# Recognition of a plant ClpS domain by a nanobody

A histidine on a helix of the target stands beside a sheet where leucine, isoleucine and methionine lie among charged side chains. The target is a ClpS core domain-containing adaptor protein from flowering plants, and the binder is a nanobody. All structures and binding effects described here are computed, not measured.

Target: MKDKRGTGSGDSYRVLLIDDTRHSEKLVAKVLPQVVPSVTPDDARKLFHESREHGMAIVIVTVKEHAEFYAQMMVRGGLRSTIEPDSSTL

Starting nanobody: QVQLQESGGGLVQAGGSLRLSCAGSGRISSFANVAWFRQAPGKEREFVSSIFMYNDIIVYRDSVKGRFTIARDNAANAVYLQMNSLKPEDTAVYYCAARESRREYQYWGQGTQVTVSS

A model of the two together, with the target as the first chain:
């Protein structure tokens, strides 16, 4: 994925776990490693708690196409997810 | 150098409404998200609501969903929290916070007191 705006940094996007009532430590620890293999169950538990405390947690940073795919798969697995650019300006 | 300032707190009867405002010395739309937190005496600070600047995704803590509404106004350079159907359990100091890039919330206001009497 390529940033076509000609602005500064890369074209990376953050995949977010967004806090939601249906989340539990068990559900997040099951689903996140299935969707994003580099995330361990222990990492997923930490991300769940962070999302509860802050409203969101950053799962992974990657190119836009992969970030969209991960967010979509997280949603299909029962988690709330979105993406955002990996810079303060897009 | 970015400073956030909350306003709109006060004393209100249960069932009443208040509108909190968060204004910044810098452009609020440049943050990744702006969030409201609250802290009651003797309790840990807790997340209330957030709006994400990239796509206007909004998150609410379960206990306020349906009663609180977060919105931003780019022309006024502000974020608002409309608080309806207030309950004594909502009594707290409310903080506006902003997150840049990958850091946690880097900028915090000084807080505004909300007191809901039964």
């Amino acid at each position: 994925m390529k940033d076509k705006r000609g602005t500064g940094s890369g074209d990376s996007y953050r995949v977010l776990l967004i806090d939601d009532t249906r989340h539990s430590e068990k559900l997040v620890a099951k689903v996140l490693p299935q969707v994003v293999p580099s995330v361990t169950p222990d990492d997923a538990r930490k991300l769940f708690h962070e999302s509860r405390e802050h409203g969101m947690a950053i799962v992974i940073v990657t190119v836009k196409e992969h970030a969209e795919f991960y967010a979509q798969m997280m949603v299909r697995g029962g988690l709330r997810s979105t993406i955002e650019p990996d810079s303060s300006t897009l | 150098q970015v400073q956030l300032q909350e306003s709109g707190g006060g004393l209100v009867q249960a069932g009443g409404s208040l509108r909190l405002s968060c204004a910044g010395s810098g452009r609020i739309s440049s943050f990744a998200n702006v969030a409201w937190f609250r802290q009651a005496p003797g309790k840990e600070r807790e997340f209330v609501s957030s709006i994400f600047m990239y796509n206007d995704i909004i998150v609410y803590r379960d206990s306020v969903k349906g009663r609180f509404t977060i919105a931003r106004d780019n022309a006024a350079n502000a974020v608002y929290l409309q608080m309806n159907s207030l309950k004594p359990e909502d009594t707290a100091v409310y903080y506006c916070a902003a997150r840049e890039s990958r850091r946690e919330y880097q900028y915090w206001g000084q807080g505004t007191q909300v007191t809901v009497s039964s």

Numbering runs sequentially along each chain, without an antibody scheme. Each candidate mutates the parent, meaning the best design so far.

## 1. p.Ser30Trp/p.Tyr105Leu

Binder Ser30 in CDR1 has no steady contact, while Tyr105 in CDR3 lies against target His54 and hydrogen-bonds to its backbone. Predicted affinity falls sharply. No reliable pose emerges. Leucine cannot supply that hydrogen bond, but the bulky tryptophan may share the blame.

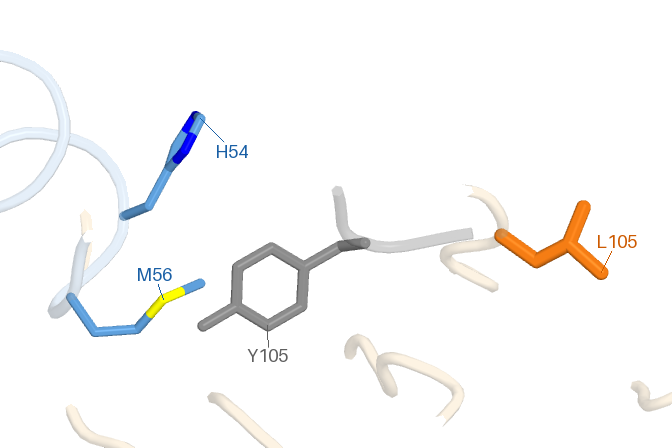
p.Tyr105Leu laid onto the parent's pose near target His54 and Met56, with the old side chain gray, the new orange and target residues blue. Each close-up shows one of several predicted models, with close polar atoms joined by dashes; the text counts only contacts that most of the models share.

## 2. p.Arg102Trp

Binder Arg102 in CDR3 touches target Val61 and forms a salt bridge with Asp86, close to the like-charged Arg14. With the mutation applied, predicted binding is reduced. Tryptophan meets target Lys2, Ile58 and Val61, and binder Arg103 pairs with target Glu50. A large neutral ring may suit this charged neighborhood poorly.

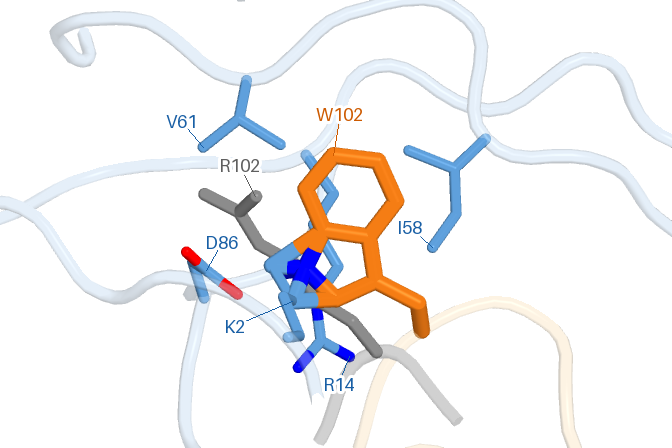
p.Arg102Trp with target Lys2, Arg14, Ile58, Val61 and Asp86.

## 3. p.Ile57Leu

Binder Ile57 in CDR2 rests on target Thr82. The computed verdict on binding is steady, and the parent stays. Leucine keeps that contact and also reaches target Ile18, suggesting tolerance for a reshaped aliphatic group.

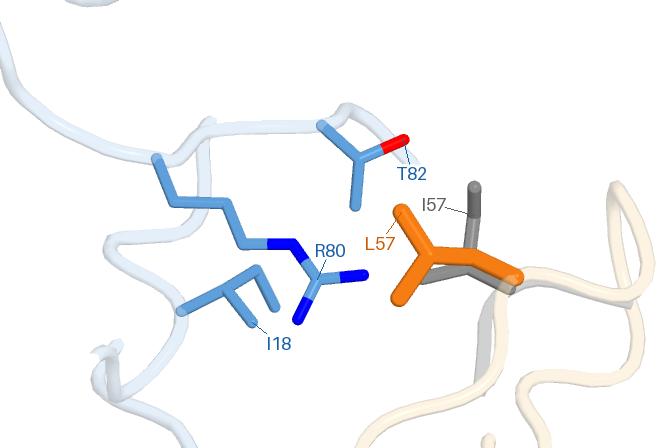
p.Ile57Leu with target Ile18, Arg80 and Thr82.

## 4. p.Val59Asn/p.Arg102Lys

Binder Val59 in CDR2 sits against target Ile18 and Asp19, while Arg102 pairs with target Asp86. If both mutations are made, the nanobody is predicted to bind far worse. Its placement becomes uncertain. Lysine preserves charge, whereas asparagine makes a nonpolar contact polar, but this candidate cannot separate their effects.

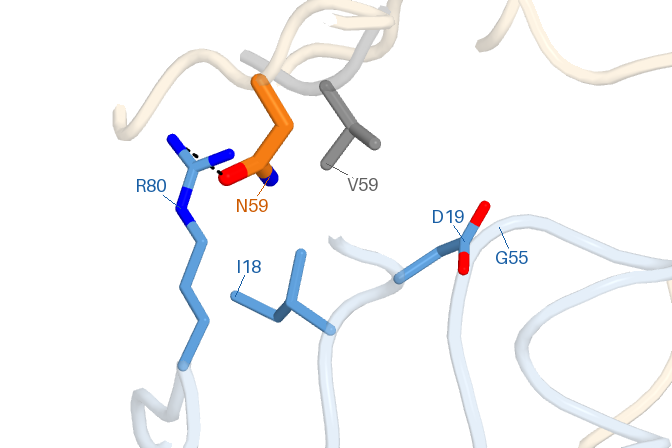
p.Val59Asn with target Ile18, Asp19, Gly55 and Arg80.

## 5. p.Ile57Val/p.Arg102Lys

Binder Ile57 touches target Thr82, and Arg102 lies among target Arg14, Val61 and Asp86. With both mutations in place, the nanobody is predicted to outbind the parent, and it becomes the new parent. Valine retains Thr82, while lysine only grazes target Ile58. Easing repulsion from Arg14 might help, but the salt bridge also disappears, and neither mutation earns credit alone.

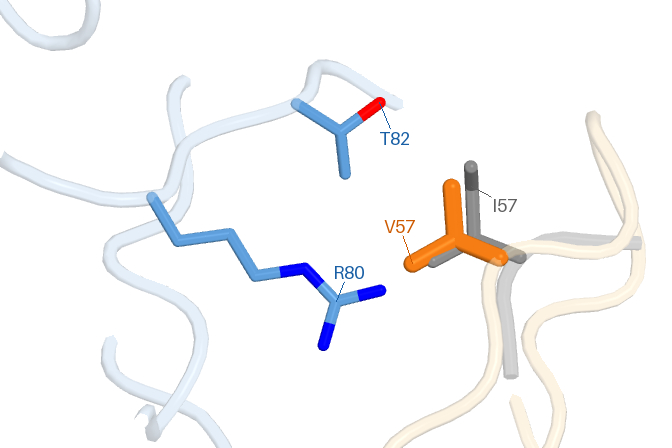
p.Ile57Val with target Arg80 and Thr82.

## 6. p.Val57Lys/p.Arg99Ser

Binder Val57 contacts target Thr82. Arg99 in CDR3 lies on target Met56, near Arg14, and forms a salt bridge with Glu84. The modelled complex seems much more loosely bound, with no dependable pose. Serine cannot replace the ion pair, and lysine brings charge near target Arg80; either could be costly.

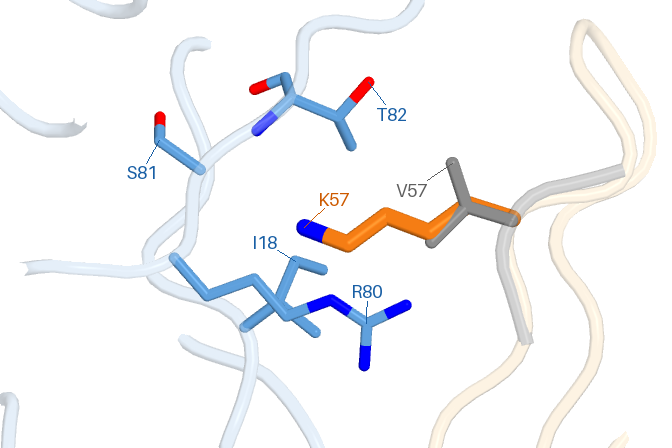
p.Val57Lys laid onto the parent's pose near target Ile18, Arg80, Ser81 and Thr82.

## 7. p.Tyr54Phe

Binder Tyr54 in CDR2 spans target Tyr13, Ile83, Glu84 and Pro85. Predicted affinity goes down. Phenylalanine keeps only Glu84 and Pro85, so the hydroxyl may help seat the ring, although no hydrogen bond is evident.

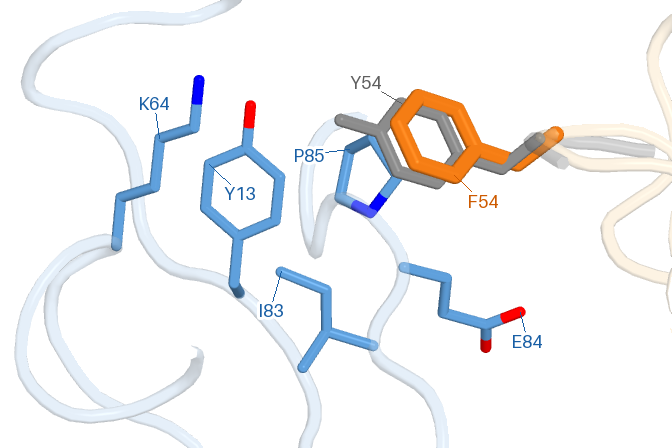
p.Tyr54Phe with target Tyr13, Ile83, Glu84 and Pro85.

## 8. p.Ser30Gly/p.Asn55Gly

Binder Ser30 brushes target Leu90, and Asn55 in CDR2 hydrogen-bonds to target Thr82. With both mutations applied, predicted binding is maintained, and the parent stays. Neither glycine makes a lasting contact. The hydrogen bond seems dispensable here, perhaps because water serves equally well.

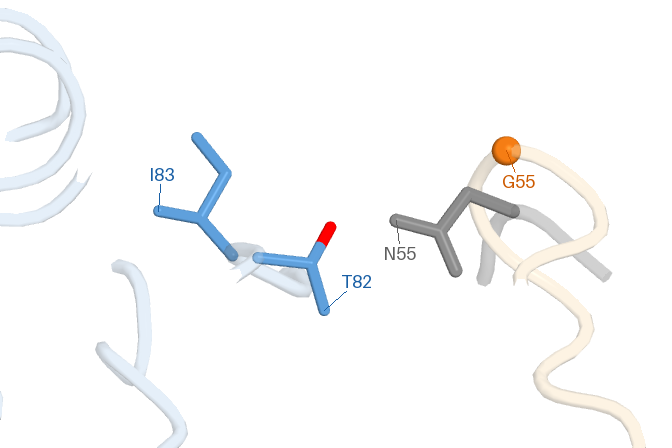
p.Asn55Gly with target Thr82 and Ile83.

## 9. p.Phe52Trp

Binder Phe52 in CDR2 covers the hydrophobic patch of target Leu16, Ile18 and Met56. The computed verdict is much weaker binding. No trustworthy pose is found, plausibly because the larger indole does not fit.

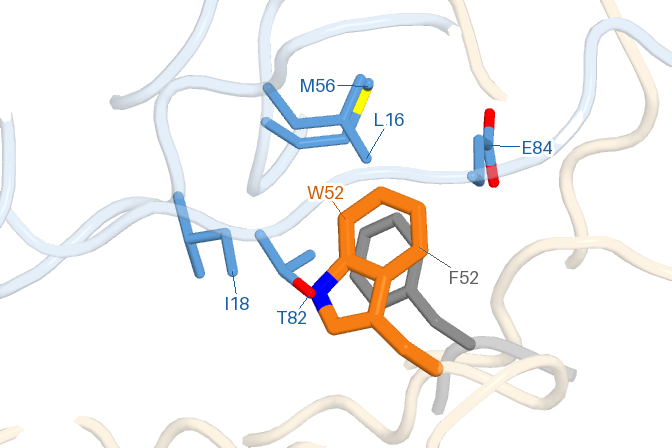
p.Phe52Trp with target Leu16, Ile18 and Met56.

## 10. p.Glu104Tyr

Binder Glu104 in CDR3 has no steady contact in the parent, though in the starting design it touches target His54 near the like-charged Glu50. If the mutation is made, the nanobody is expected to bind better, and it is carried forward. Tyrosine makes no steady contact either, so packing does not explain the gain. Removing negative charge near Glu50 might.

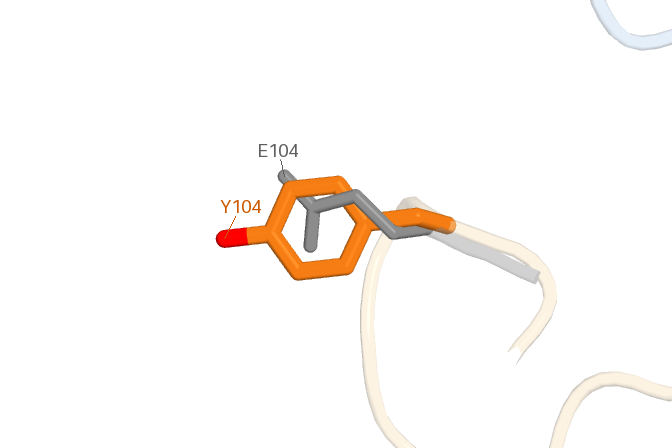
p.Glu104Tyr, with no target residue close enough to draw.

## 11. p.Tyr54Leu/p.Arg99Lys

Binder Tyr54 lies over target Tyr13 and Ile83 through Pro85, while Arg99 engages target Met56 and Glu84. With both mutations in place, the nanobody is predicted to fall far short of the parent. The pose is unresolved. Lysine keeps the charge but lacks arginine's reach and flat guanidinium; the lost tyrosine ring could equally be responsible.

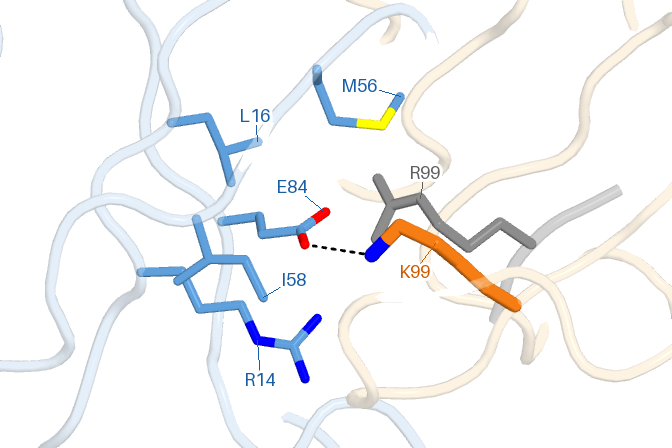
p.Arg99Lys with target Arg14, Met56 and Glu84.

## 12. p.Val59Asn

Binder Val59, against target Ile18 and Asp19, now changes alone. The modelled complex seems far less tightly bound. Asparagine keeps Ile18 and hydrogen-bonds to target Arg80 and the Gly55 backbone. However, binder Asp62 loses its hydrogen bond to target Thr21, and binder Tyr105 its packing against target His54. The new bonds apparently come at the expense of the wider fit, and this mutation could account for candidate 4.

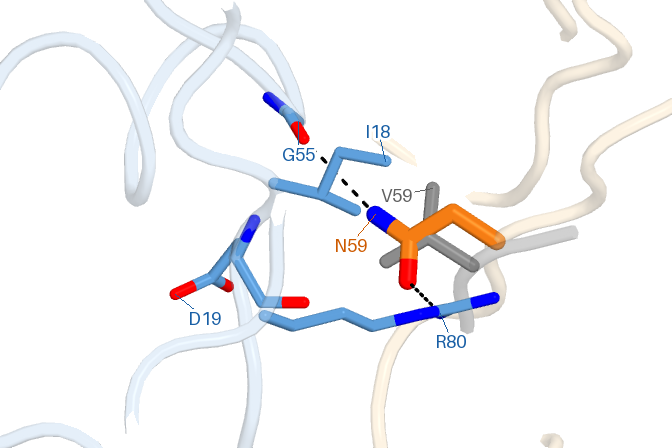
p.Val59Asn with target Ile18, Asp19, Gly55 and Arg80.

## 13. p.Phe52Ile/p.Tyr54Ser

Binder Phe52 covers target Leu16, Ile18 and Met56, while Tyr54 covers target Tyr13 and Ile83 through Pro85. Predicted affinity is essentially flat, and the parent stays. Isoleucine only skims target Leu16 and Glu84, serine only skims Ile83 through Pro85, and binder Val59 leaves target Ile18. The contacts do not explain why so much lost packing is tolerated.

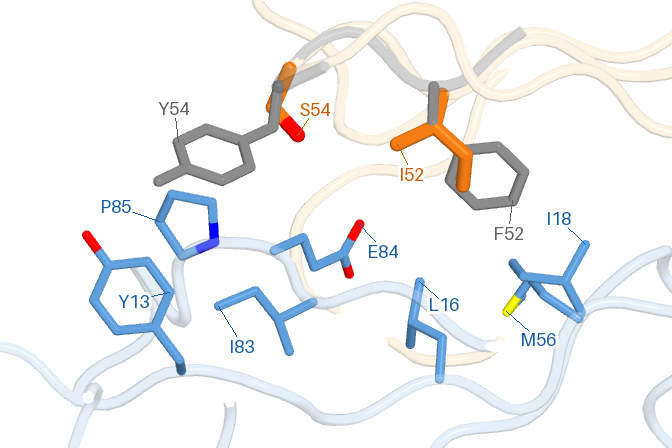
p.Phe52Ile/p.Tyr54Ser with target Tyr13, Leu16, Ile18, Met56 and Ile83 through Pro85.

## 14. p.Tyr54Pro

Binder Tyr54 rests on target Tyr13 and the strand ending at Pro85. With the mutation applied, predicted binding is greatly reduced. No convincing pose results. Proline restricts the backbone and removes an amide hydrogen, which may distort CDR2.

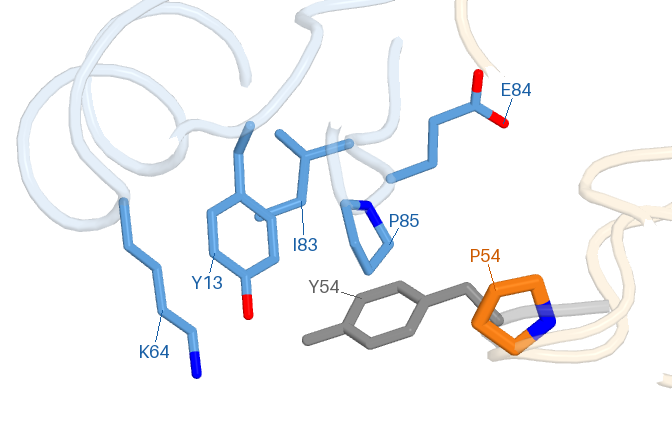
p.Tyr54Pro laid onto the parent's pose near target Tyr13, Ile83, Glu84 and Pro85.

## 15. p.Glu100Trp

Binder Glu100 in CDR3 lightly touches target Arg14. The computed verdict is a large loss of binding. Tryptophan merely grazes target Arg14 and Thr89. CDR2 gains contacts with target Gly55, Ile83 and Glu84, but binder Val59, Asp62 and Arg99 lose contacts with target Asp19, Thr21 and Met56, respectively. The bulk may shift the interface, and losing a negative charge near Arg14 may add to the cost.

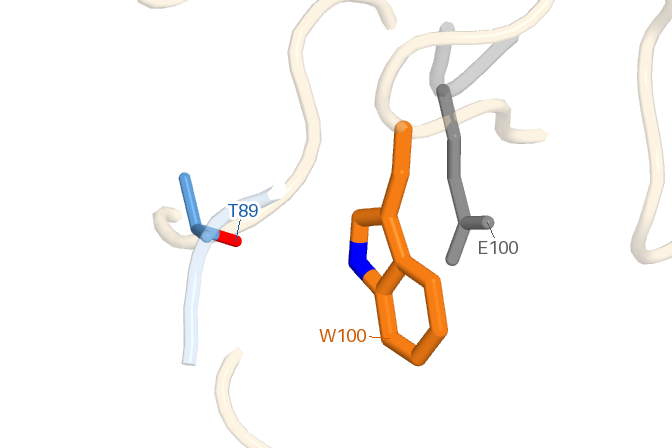
p.Glu100Trp with target Thr89.

## 16. p.Val59Gln

Binder Val59 nestles against target Ile18 and Asp19. If the mutation is made, the nanobody is expected to bind much worse. Glutamine touches target Ile18 and Gly55 and hydrogen-bonds to the Asp19 and Gly55 backbones. Meanwhile, binder Val57 leaves target Thr82, and binder Tyr105 releases target His54. As with asparagine, satisfying an amide here seems to disturb contacts elsewhere.

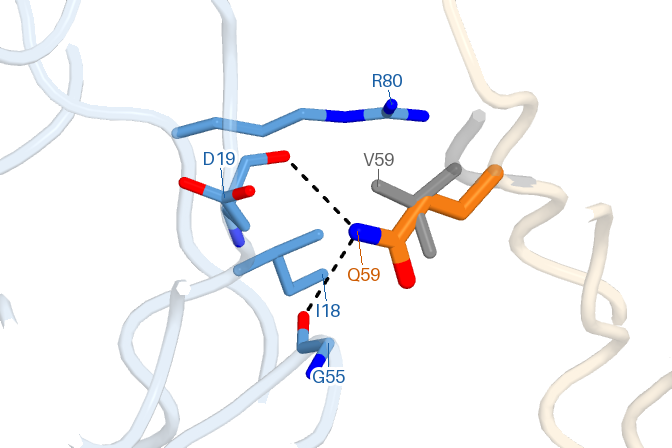
p.Val59Gln with target Ile18, Asp19, Gly55 and Arg80.

## 17. p.Tyr54His

Binder Tyr54 contacts target Tyr13, Ile83, Glu84 and Pro85. With the mutation in place, the nanobody is predicted to underperform the parent by a wide margin. Histidine retains only Pro85. Lost coverage may contribute, but it cannot be the whole explanation, since serine is tolerated alongside p.Phe52Ile.

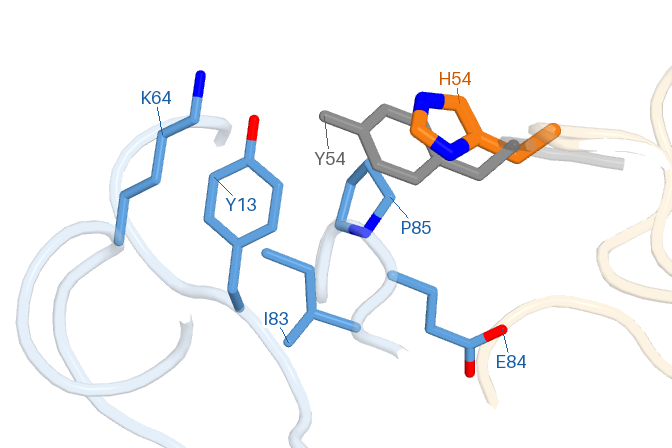
p.Tyr54His with target Tyr13, Ile83, Glu84 and Pro85.

## 18. p.Ser101Gly

Binder Ser101 in CDR3 makes a backbone hydrogen bond to target Arg14. The modelled complex seems more tightly bound, and the mutation is kept. Glycine only brushes target Arg14 and Ile58, but binder Lys102 now settles on target Ile58 and forms a salt bridge with Asp86. Binder Tyr104 also hydrogen-bonds to target Glu50. Glycine's flexibility probably lets its neighbors find these partners.

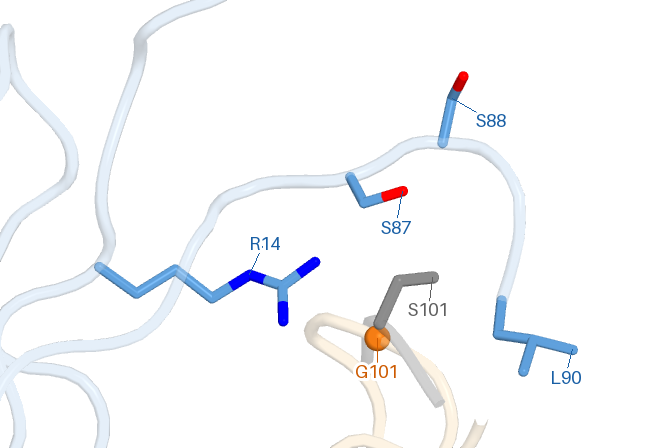
p.Ser101Gly with target Arg14, Ser87, Ser88 and Leu90.

## What the target asks of a binder

The best design carries p.Ile57Val/p.Ser101Gly/p.Arg102Lys/p.Glu104Tyr. It is predicted to bind far better than the starting nanobody, with a confidently modelled interface.

Final nanobody: QVQLQESGGGLVQAGGSLRLSCAGSGRISSFANVAWFRQAPGKEREFVSSIFMYNDVIVYRDSVKGRFTIARDNAANAVYLQMNSLKPEDTAVYYCAAREGKRYYQYWGQGTQVTVSS

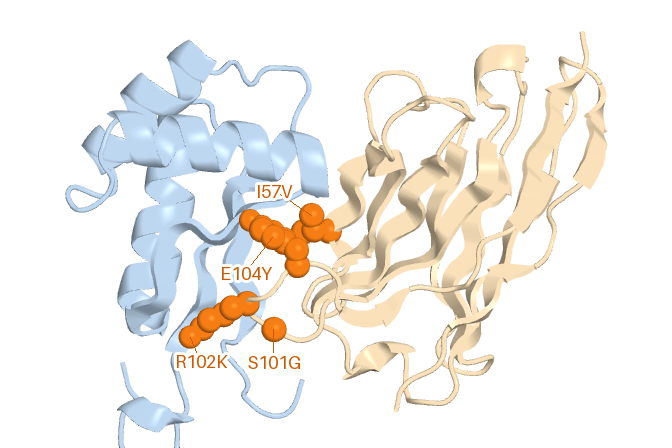
The final complex, with the target pale blue, the binder pale orange and mutated side chains as orange spheres.

The predictions favor aromatic company for target His54, supplied by binder Phe47, Tyr104 and Tyr105. In CDR3, they favor Arg99 and Lys102 opposite target Glu84 and Asp86, a flexible Gly101, and tyrosine over glutamate near target Glu50. The individual importance of Arg99 and Tyr105 remains uncertain, as neither is mutated alone.

In CDR2, the predictions favor a compact nonpolar residue at 59 and an aliphatic one at 57. Binder Phe52 suits the hydrophobic patch and Tyr54 the strand beside it, although isoleucine and serine together do about as well. The binder's Ile58 backbone and Asp62 add hydrogen bonds to target Arg80 and Thr21.

The predictions disfavor tryptophan at binder positions 52, 100 and 102, amides at 59, and proline, histidine or phenylalanine at 54. A new hydrogen bond is a poor bargain when it costs the surrounding fit.